The binder, an antibody Fv, covers a largely helical surface of an anti-sigma factor antagonist from Amycolatopsis, where nonpolar side chains lie among polar and charged ones. All structures and outcomes here are computed, and none is measured.

Target sequence: MTDYRAPASDPPRSTRRFVSPLDISITASAIDTVVTVSGEIDLSVSDDLRKAFDEELRFKPGVLIADLSAVTFCDSSGFTVFVQTRANAEEAGVPFILVTQERALLRPMSLLGLDAVLTVHPTLDSARDVLTR

Starting design: VH: QVQLVQSGAEVKKPGSSVKVSCKASGGTSSVYIIHWVRQAPGQGLEWIGRILMILVAANYNQKFKGRATITADKSTSTAYMELSSLRSEDTAVYYCARQDIGKRPQGPYWGQGTLVTVSS VL: QIQLTQSPSSLSASVGDRVTITCSASSSVDAMYWYQQKPGKAPKAWIYYTSKLESGVPSRFSGSGSGTDYTLTISSLQPEDFATYYCQQSNSNSVTFGGGTKVEIK

Modelled complex:
């Protein structure tokens, strides 16, 4: 009998959908939490995105993954959320990884110099390999 | 209203080091970058490096790799740039500049500059 | 590292003249930034993201360009516009400035 509580030992939190151009879906397991985002990230939705990451970090998952594979635009408000989440995750001892191949995200990230401080993987499988080393 | 206040002017001998400070105040964002840029007398602007304050994560112009060290103290919102093995051609005004990430750029905002004179 | 070449390095012009400053990048960049600097003063941000004017910048200033070629234009030069102008680019690894263009009164 163990007293530990991982996010996945509770019922998974339900998928939440917003009536907007942005969909956020959360899948938590024993080893990782994946926040799947689709649509466009801008100031109108950045608070919702930040709250979702903050909530999931409270459970201290083994890794927090932002799956941005279906995100077509991200402005500076969205990148602020990712940088803040990266800092919060570090304080919580949780690796934070972004998943995208989209040039609409990678080019602005390069322009802002953020790809030096955010960990980006092209696929979800690649991001999960971080846990196995 | 963002303000950047730099440490005072310095006179240094060749071969020594200098450490310039830049204290940031004002502004509403905790996510910002401090750049270090220098300007030799009568010359243009030269980027030394930058630090993302919230992560204390620095990167550098290749020209200064090995001589420049950029650090920060988050508790005082202060960035530092240290340049070692000084030469006469390092005589310049050293600026810090703040770039906020989270809102439309109204900057970067520049410090007042710190004159560093390297003379034998 | 991307190098920026400004042209001309200096120019003399009269009040009312149209002035064009060019900035060429050694490889493609996503945006160009421009700074104004007067003697003895820190640079001021002037144009951001290629064409957008900073707050307080007069509408006689404009910026344009893409890829490797960018311009700053002053449609009708005024006495307060005599200064040195720098272009600047930023990417993952570095920030670089052009060599500057000094605009002087004729």
């Amino acid at each position: 009998m163990t007293d530990y509580r991982a996010p996945a030992s509770d019922p998974p939190r339900s998928t939440r959908r917003f009536v907007s151009p942005l969909d956020i879906s959360i899948t938590a397991s024993a080893i990782d939490t994946v926040v799947t985002v689709s649509g466009e990230i801008d100031l109108s939705v950045s608070d919702d995105l930040r709250k979702a990451f903050d909530e999931e970090l409270r459970f201290k998952p083994g890794v927090l993954i932002a799956d941005l594979s279906a995100v077509t635009f991200c402005d500076s408000s969205g990148f602020t959320v990712f940088v803040q989440t990266r800092a919060n995750a570090e304080e919580a001892g949780v690796p934070f990884i972004l998943v995208t191949q989209e040039r609409a995200l990678l080019r602005p990230m390069s322009l802002l110099g953020l790809d030096a401080v955010l960990t980006v993987h092209p696929t979800l499988d690649s991001a999960r390999d971080v846990l196995t080393r | 209203q963002v303000q950047l206040v730099q440490s005072g002017a310095e006179v240094k001998k060749p071969g020594s080091s200098v450490k310039v400070s830049c204290k940031a105040s004002g502004g509403t964002s905790s996510v910002y970058i401090i750049h270090w840029v220098r300007q030799a007398p009568g010359q243009g602007l030269e980027w030394i490096g930058r630090i993302l304050m919230i992560l204390v994560a620095a990167n550098y112009n290749q020209k200064f790799k090995g001589r420049a060290t950029i650090t920060a103290d988050k508790s005082t919102s202060t960035a530092y740039m240290e340049l070692s093995s000084l030469r006469s051609e390092d005589t310049a005004v050293y600026y810090c500049a703040r770039q906020d990430i989270g809102k439309r750029p109204q900057g970067p905002y520049w410090g007042q500059g710190t004159l560093v004179t390297v003379s034998s | 590292q991307i190098q920026l070449t400004q042209s001309p390095s200096s120019l003399s012009a009269s009040v009312g003249d149209r002035v064009t400053i060019t900035c060429s990048a050694s490889s493609s960049v996503d945006a160009m930034y421009w700074y104004q600097q007067k003697p003895g003063k820190a640079p001021k941000a002037w144009i951001y993201y290629t064409s957008k004017l900073e707050s307080g910048v007069p509408s006689r200033f404009s910026g344009s360009g893409s890829g490797t070629d960018y311009t700053l234009t002053i449609s009708s030069l005024q006495p307060e516009d005599f200064a040195t102008y720098y272009c600047q680019q930023s990417n993952s690894n570095s920030v670089t400035f052009g060599g500057g263009t000094k605009v002087e009164i004729k």

Numbering is sequential along each chain and follows no antibody scheme. Binder residues are marked heavy or light, and unmarked residues are the target's. At the start, heavy V31 rests on T80 and V83, while heavy L52, I54 and L55 together cover R86, A87 and V117. The light chain makes polar contacts with R107, S110 and L111. Each variant is built from, and compared with, the working design, the best so far.

Heavy S30N changes a CDR-H1 serine that grazes Q84. Predicted affinity rises, and the swap joins the working design. Asparagine also only grazes Q84, but neighbouring heavy V31 now packs against that residue, so the benefit may be indirect.

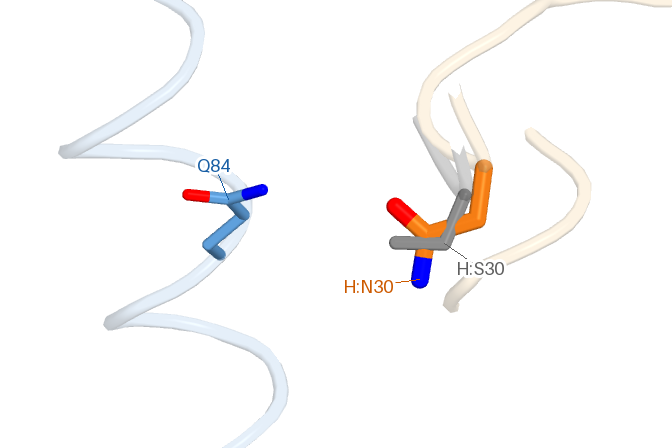
Heavy S30N beside Q84, with the old side chain gray, the new one orange and target residues blue. Each close-up shows one of several predicted models, with close polar atoms joined by dashes; the description keeps to bonds found in a majority of the models.

Heavy G102D and R104G alter CDR-H3, where the glycine backbone hydrogen-bonds to S76 and the arginine has no lasting contact. The target is predicted to be bound far better, and both swaps are kept. The S76 bond remains, heavy G104 brushes S76 and L112, heavy I101 gains packing against F79, and light Y49 against L111. The loop may settle more closely, though neither swap can be credited alone.

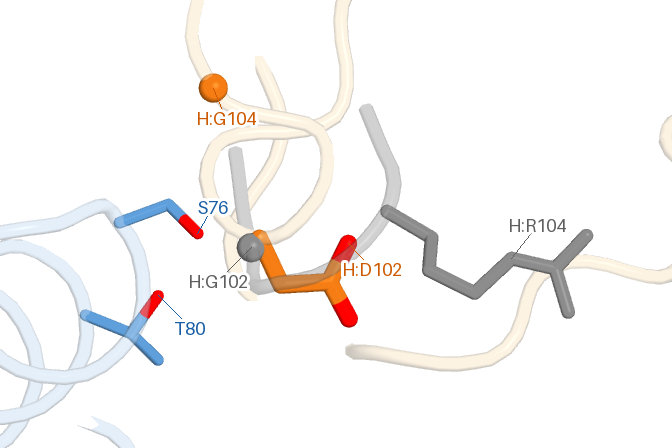
Heavy G102D and R104G with S76 and T80.

Heavy N30V and light N91D replace residues that skim Q84 and S110, respectively. Introducing them lowers predicted affinity. Both contacts stay marginal, and light A31 reaches L111, but heavy I101 leaves F79. That lost nonpolar contact may be the cost.

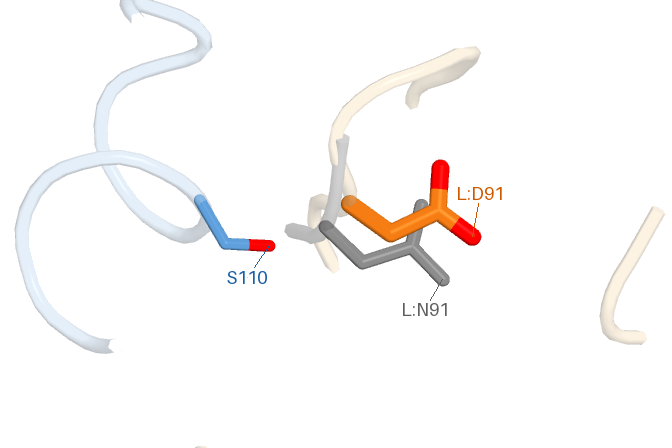
Light N91D beside S110.

Heavy I101D replaces the CDR-H3 isoleucine nestled against F79, L112 and L114. The swap sharply reduces modelled binding. No reliable pose emerges, so the new contacts are unknown, but burying a charge among these hydrophobic side chains is probably expensive.

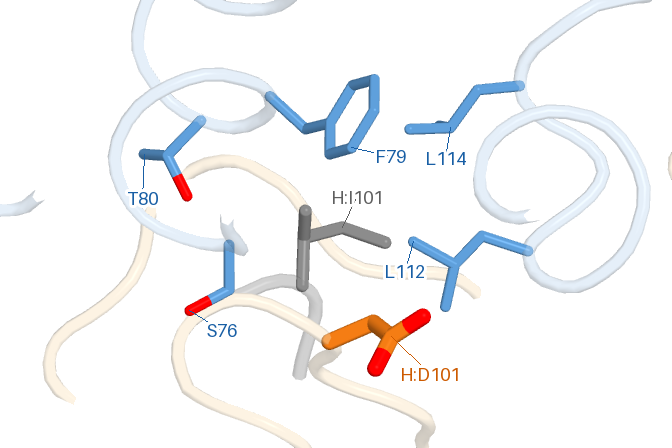
Heavy I101D laid onto the earlier pose, with F79, L112 and L114.

Light Y33R and S92I change a tyrosine at the edge of L111 and a CDR-L3 serine hydrogen-bonded to S110 and D115. The prediction is a large setback. Arginine finds no stable partner and isoleucine only brushes S110, although the heavy D102 backbone gains a bond to T80. Losing the serine's hydrogen bonds is a plausible cause, but the arginine may contribute.

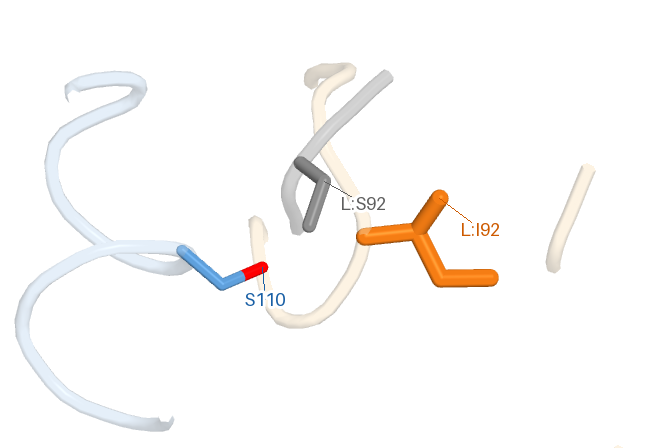
Light S92I beside S110, with the old binder laid onto the new pose.

Heavy V31S and Q99I replace the valine lying across T80, V83 and Q84 and a glutamine that just reaches L112. The computed result is a large loss of binding. The variant cannot be placed with confidence. Serine would offer the helix less nonpolar surface, but its effect cannot be separated from the isoleucine's.

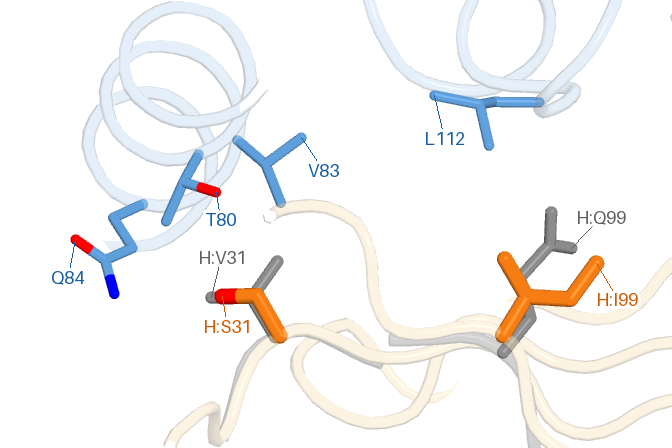
Heavy V31S and Q99I with T80, V83, Q84 and L112.

Light D30Y replaces the CDR-L1 aspartate that forms a salt bridge with R107. Predicted affinity is about level, and the working design keeps aspartate. Tyrosine lies against R107, S110 and L111, and light N93 meets A116, so broader packing may offset the lost charge pair.

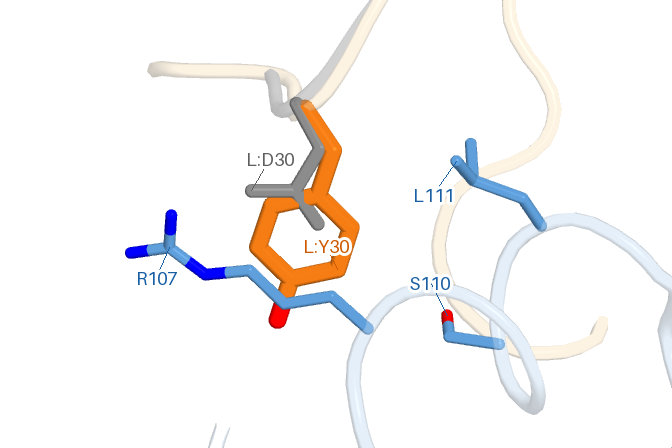
Light D30Y with R107, S110 and L111.

Light Y49N changes the CDR-L2 tyrosine resting on L111. The target is expected to be bound less well. Asparagine makes no lasting contact and heavy I101 loses F79, although light S92 adds packing against D115. The ring probably helps cover L111 and may also support CDR-H3.

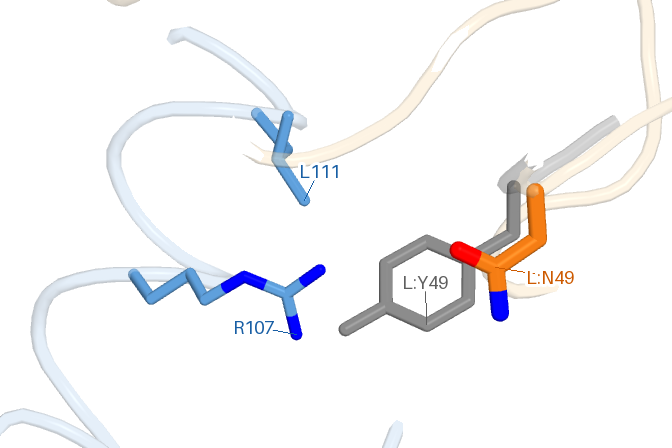
Light Y49N with R107 and L111.

Heavy L55Y replaces the CDR-H2 leucine seated among R86, A87 and V117. Introducing it greatly lowers predicted affinity. Tyrosine keeps those partners and adds V83, including a hydrogen bond to its backbone, but heavy L52 loses V83 and heavy I101 loses F79. The larger ring seems to gain its contacts by disturbing packing elsewhere.

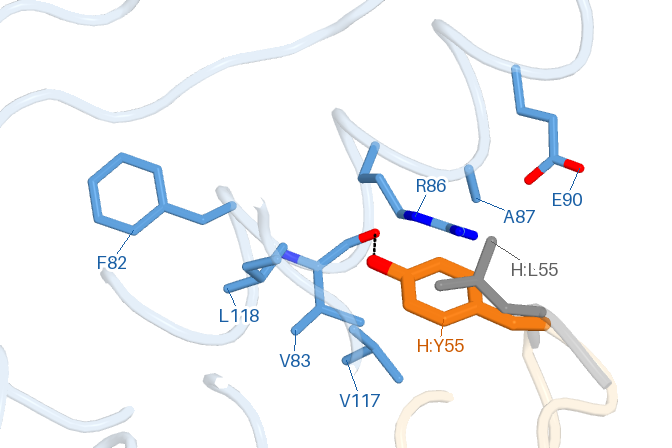
Heavy L55Y with V83, R86, A87 and V117.

Heavy V31Y and light S90M change the valine on T80, V83 and Q84 and a serine hydrogen-bonded to the L111 backbone. Together they strongly reduce modelled binding. Tyrosine retains the valine's partners, methionine only skims S110 and L111, and heavy I101 loses F79. Light D30 and S92 add some packing, but extra bulk at either swapped site may unsettle the fit.

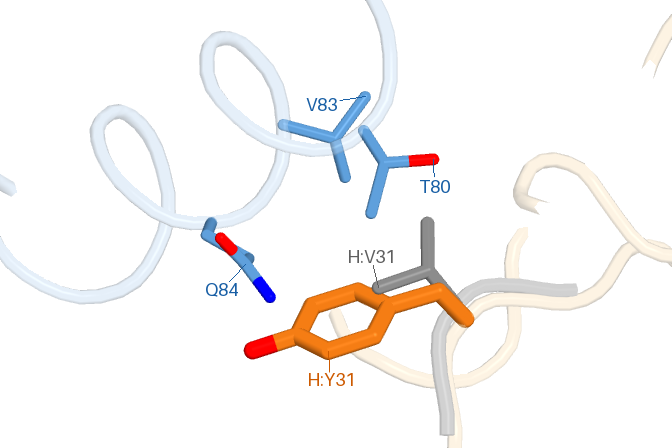
Heavy V31Y with T80, V83 and Q84.

Heavy R50Q and I101H replace an arginine grazing L112 and G113 and the isoleucine on F79, L112 and L114. This is a large predicted setback. Glutamine brushes only G113, and histidine meets D75, F79, P108 and L112. The pose shifts, taking heavy V31 and L52 off V83 and onto L114. A polar ring may suit this patch poorly, though the arginine's removal could also matter.

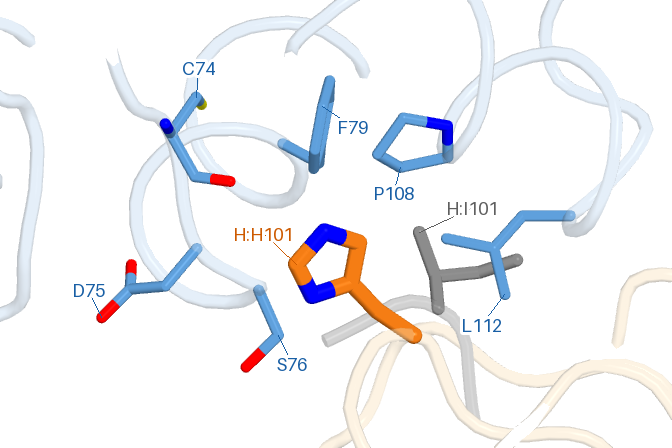
Heavy I101H with D75, F79, P108 and L112, the old binder laid onto the new pose.

Heavy D102E and P105L change the aspartate whose backbone bonds to S76 and a CDR-H3 proline with no settled target contact. Computed binding shows a gain, and both swaps enter the working design. Glutamate keeps the backbone bond, leucine reaches P108, L111 and L112, and light A31 also meets L111. The added hydrophobic cover is the likeliest reason, although no variant isolates it.

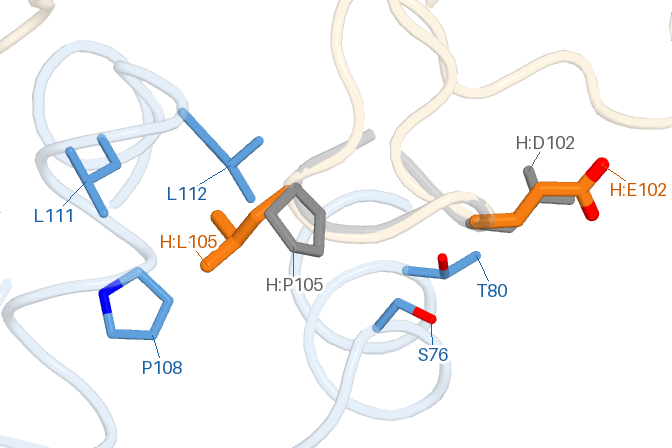
Heavy D102E and P105L with S76, P108, L111 and L112.

Heavy L55Y and Q99V replace the leucine on R86, A87 and V117 and the glutamine bordering L112. Predicted affinity falls steeply. Tyrosine keeps the leucine's partners and bonds to the V117 backbone, while valine stays peripheral. Heavy I101 loses L112, and light S92 loses a bond to S110. As with tyrosine alone, a new hydrogen bond apparently fails to repay the disruption.

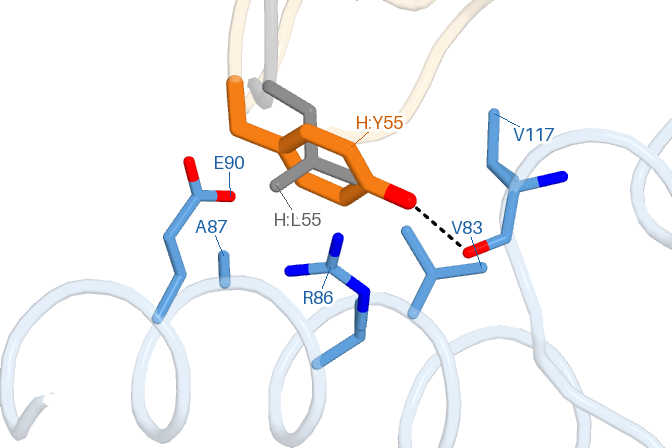
Heavy L55Y with R86, A87 and V117.

Heavy L55D and light S90W change that same leucine and the serine bonded to the L111 backbone. The target is predicted to be bound far less well. Aspartate forms a salt bridge with R86 but gives up A87 and V117. Tryptophan lies on L111, and light S92 loses its bonds to S110. Lost nonpolar packing, crowding in CDR-L3, or both could be responsible.

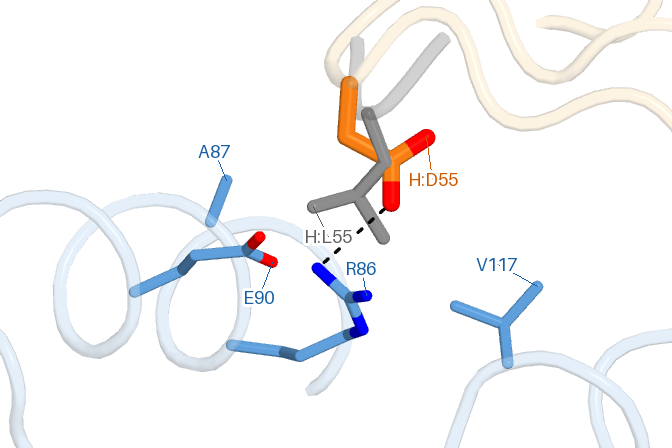
Heavy L55D with R86, A87, E90 and V117.

Heavy I33V and light S90G replace an isoleucine that skims L112 and, again, the serine bonded to L111. Introducing them lowers expected affinity. Valine presses against L112, glycine only brushes L111, and the pose shifts. New contacts form, but heavy L52 leaves V83 and V117 and heavy I54 leaves A87. The smaller residues may let the binder slide into a poorer position.

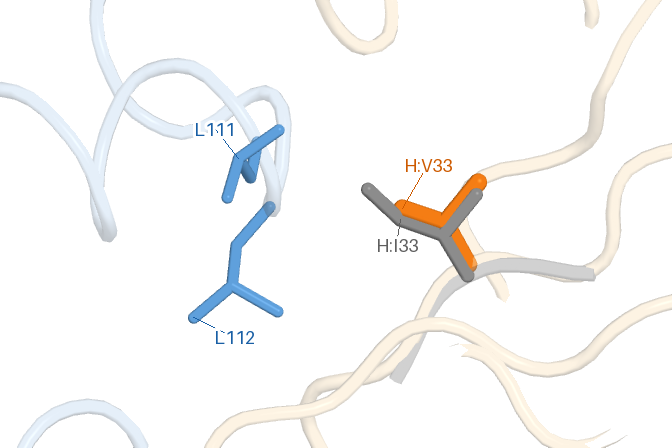
Heavy I33V with L111 and L112, the old binder laid onto the new pose.

Heavy I54V and light S90T change the isoleucine on A87 and the serine bonded to L111. They leave modelled binding about the same and are not carried forward. Valine still covers A87, and threonine trades the hydrogen bond for packing against L111. That bond therefore seems dispensable when a similarly small side chain fills the space.

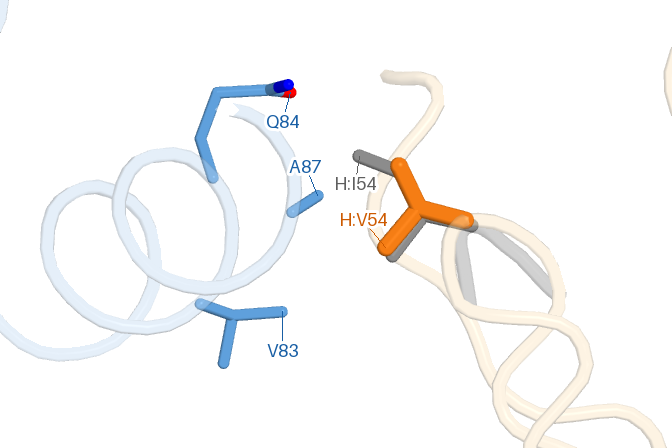
Heavy I54V with V83, Q84 and A87.

Heavy A57D and light D30Y replace an alanine at the edge of V117 and the aspartate paired with R107. The predicted change is neutral, and the working design stands. The new aspartate meets V117, and tyrosine again spans R107, S110 and L111. Heavy L55 loses V117 and light S92 loses a bond to S110, so gains and losses may cancel.

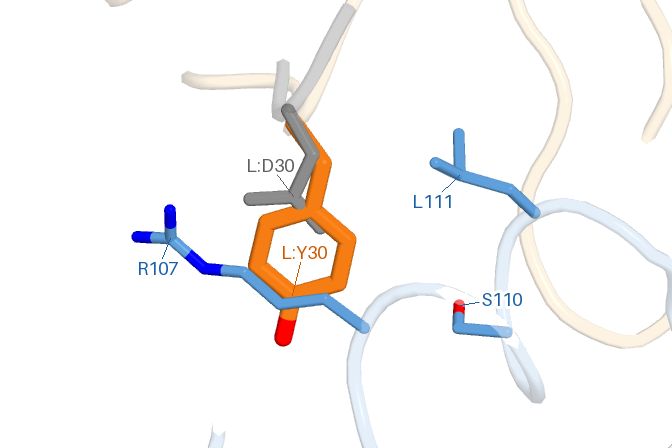
Light D30Y with R107, S110 and L111.

The best design overall carries heavy S30N, G102E, R104G and P105L with an unchanged light chain. It is predicted to bind far better than the start, and its interface is modelled with confidence.

Final design: VH: QVQLVQSGAEVKKPGSSVKVSCKASGGTSNVYIIHWVRQAPGQGLEWIGRILMILVAANYNQKFKGRATITADKSTSTAYMELSSLRSEDTAVYYCARQDIEKGLQGPYWGQGTLVTVSS VL: QIQLTQSPSSLSASVGDRVTITCSASSSVDAMYWYQQKPGKAPKAWIYYTSKLESGVPSRFSGSGSGTDYTLTISSLQPEDFATYYCQQSNSNSVTFGGGTKVEIK

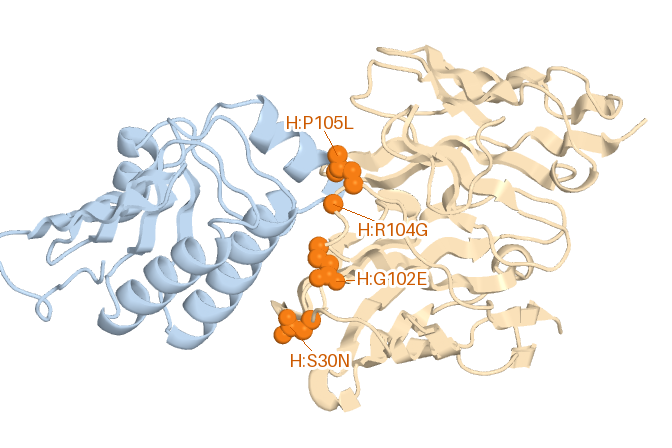
The final complex, with the target pale blue, the binder pale orange and side chains that differ from the start as orange spheres.

The predictions favor nonpolar cover of this target's hydrophobic surface: heavy I101 on F79, L112 and L114, heavy L105 on P108, L111 and L112, and the light Y49 ring on L111. Alongside, they favor aliphatic side chains at heavy 31, 52, 54 and 55, covering the helix from T80 to A87 and nearby V117. Single swaps support heavy L55, heavy I101 and light Y49 most directly, along with asparagine at heavy 30. The rest, including an acidic residue at heavy 102 and glycine at heavy 104, relies on paired swaps or contacts.

At the polar rim, the predictions favor serine at light 92 for its bonds to S110 and D115, and accept serine or threonine at light 90 and aspartate or tyrosine at light 30. They disfavor charged or polar residues at heavy 101, tyrosine or aspartate at heavy 55, serine or tyrosine at heavy 31, and bulk or glycine at light 90. An added hydrogen bond or salt bridge is a poor predicted trade here when it costs existing hydrophobic packing.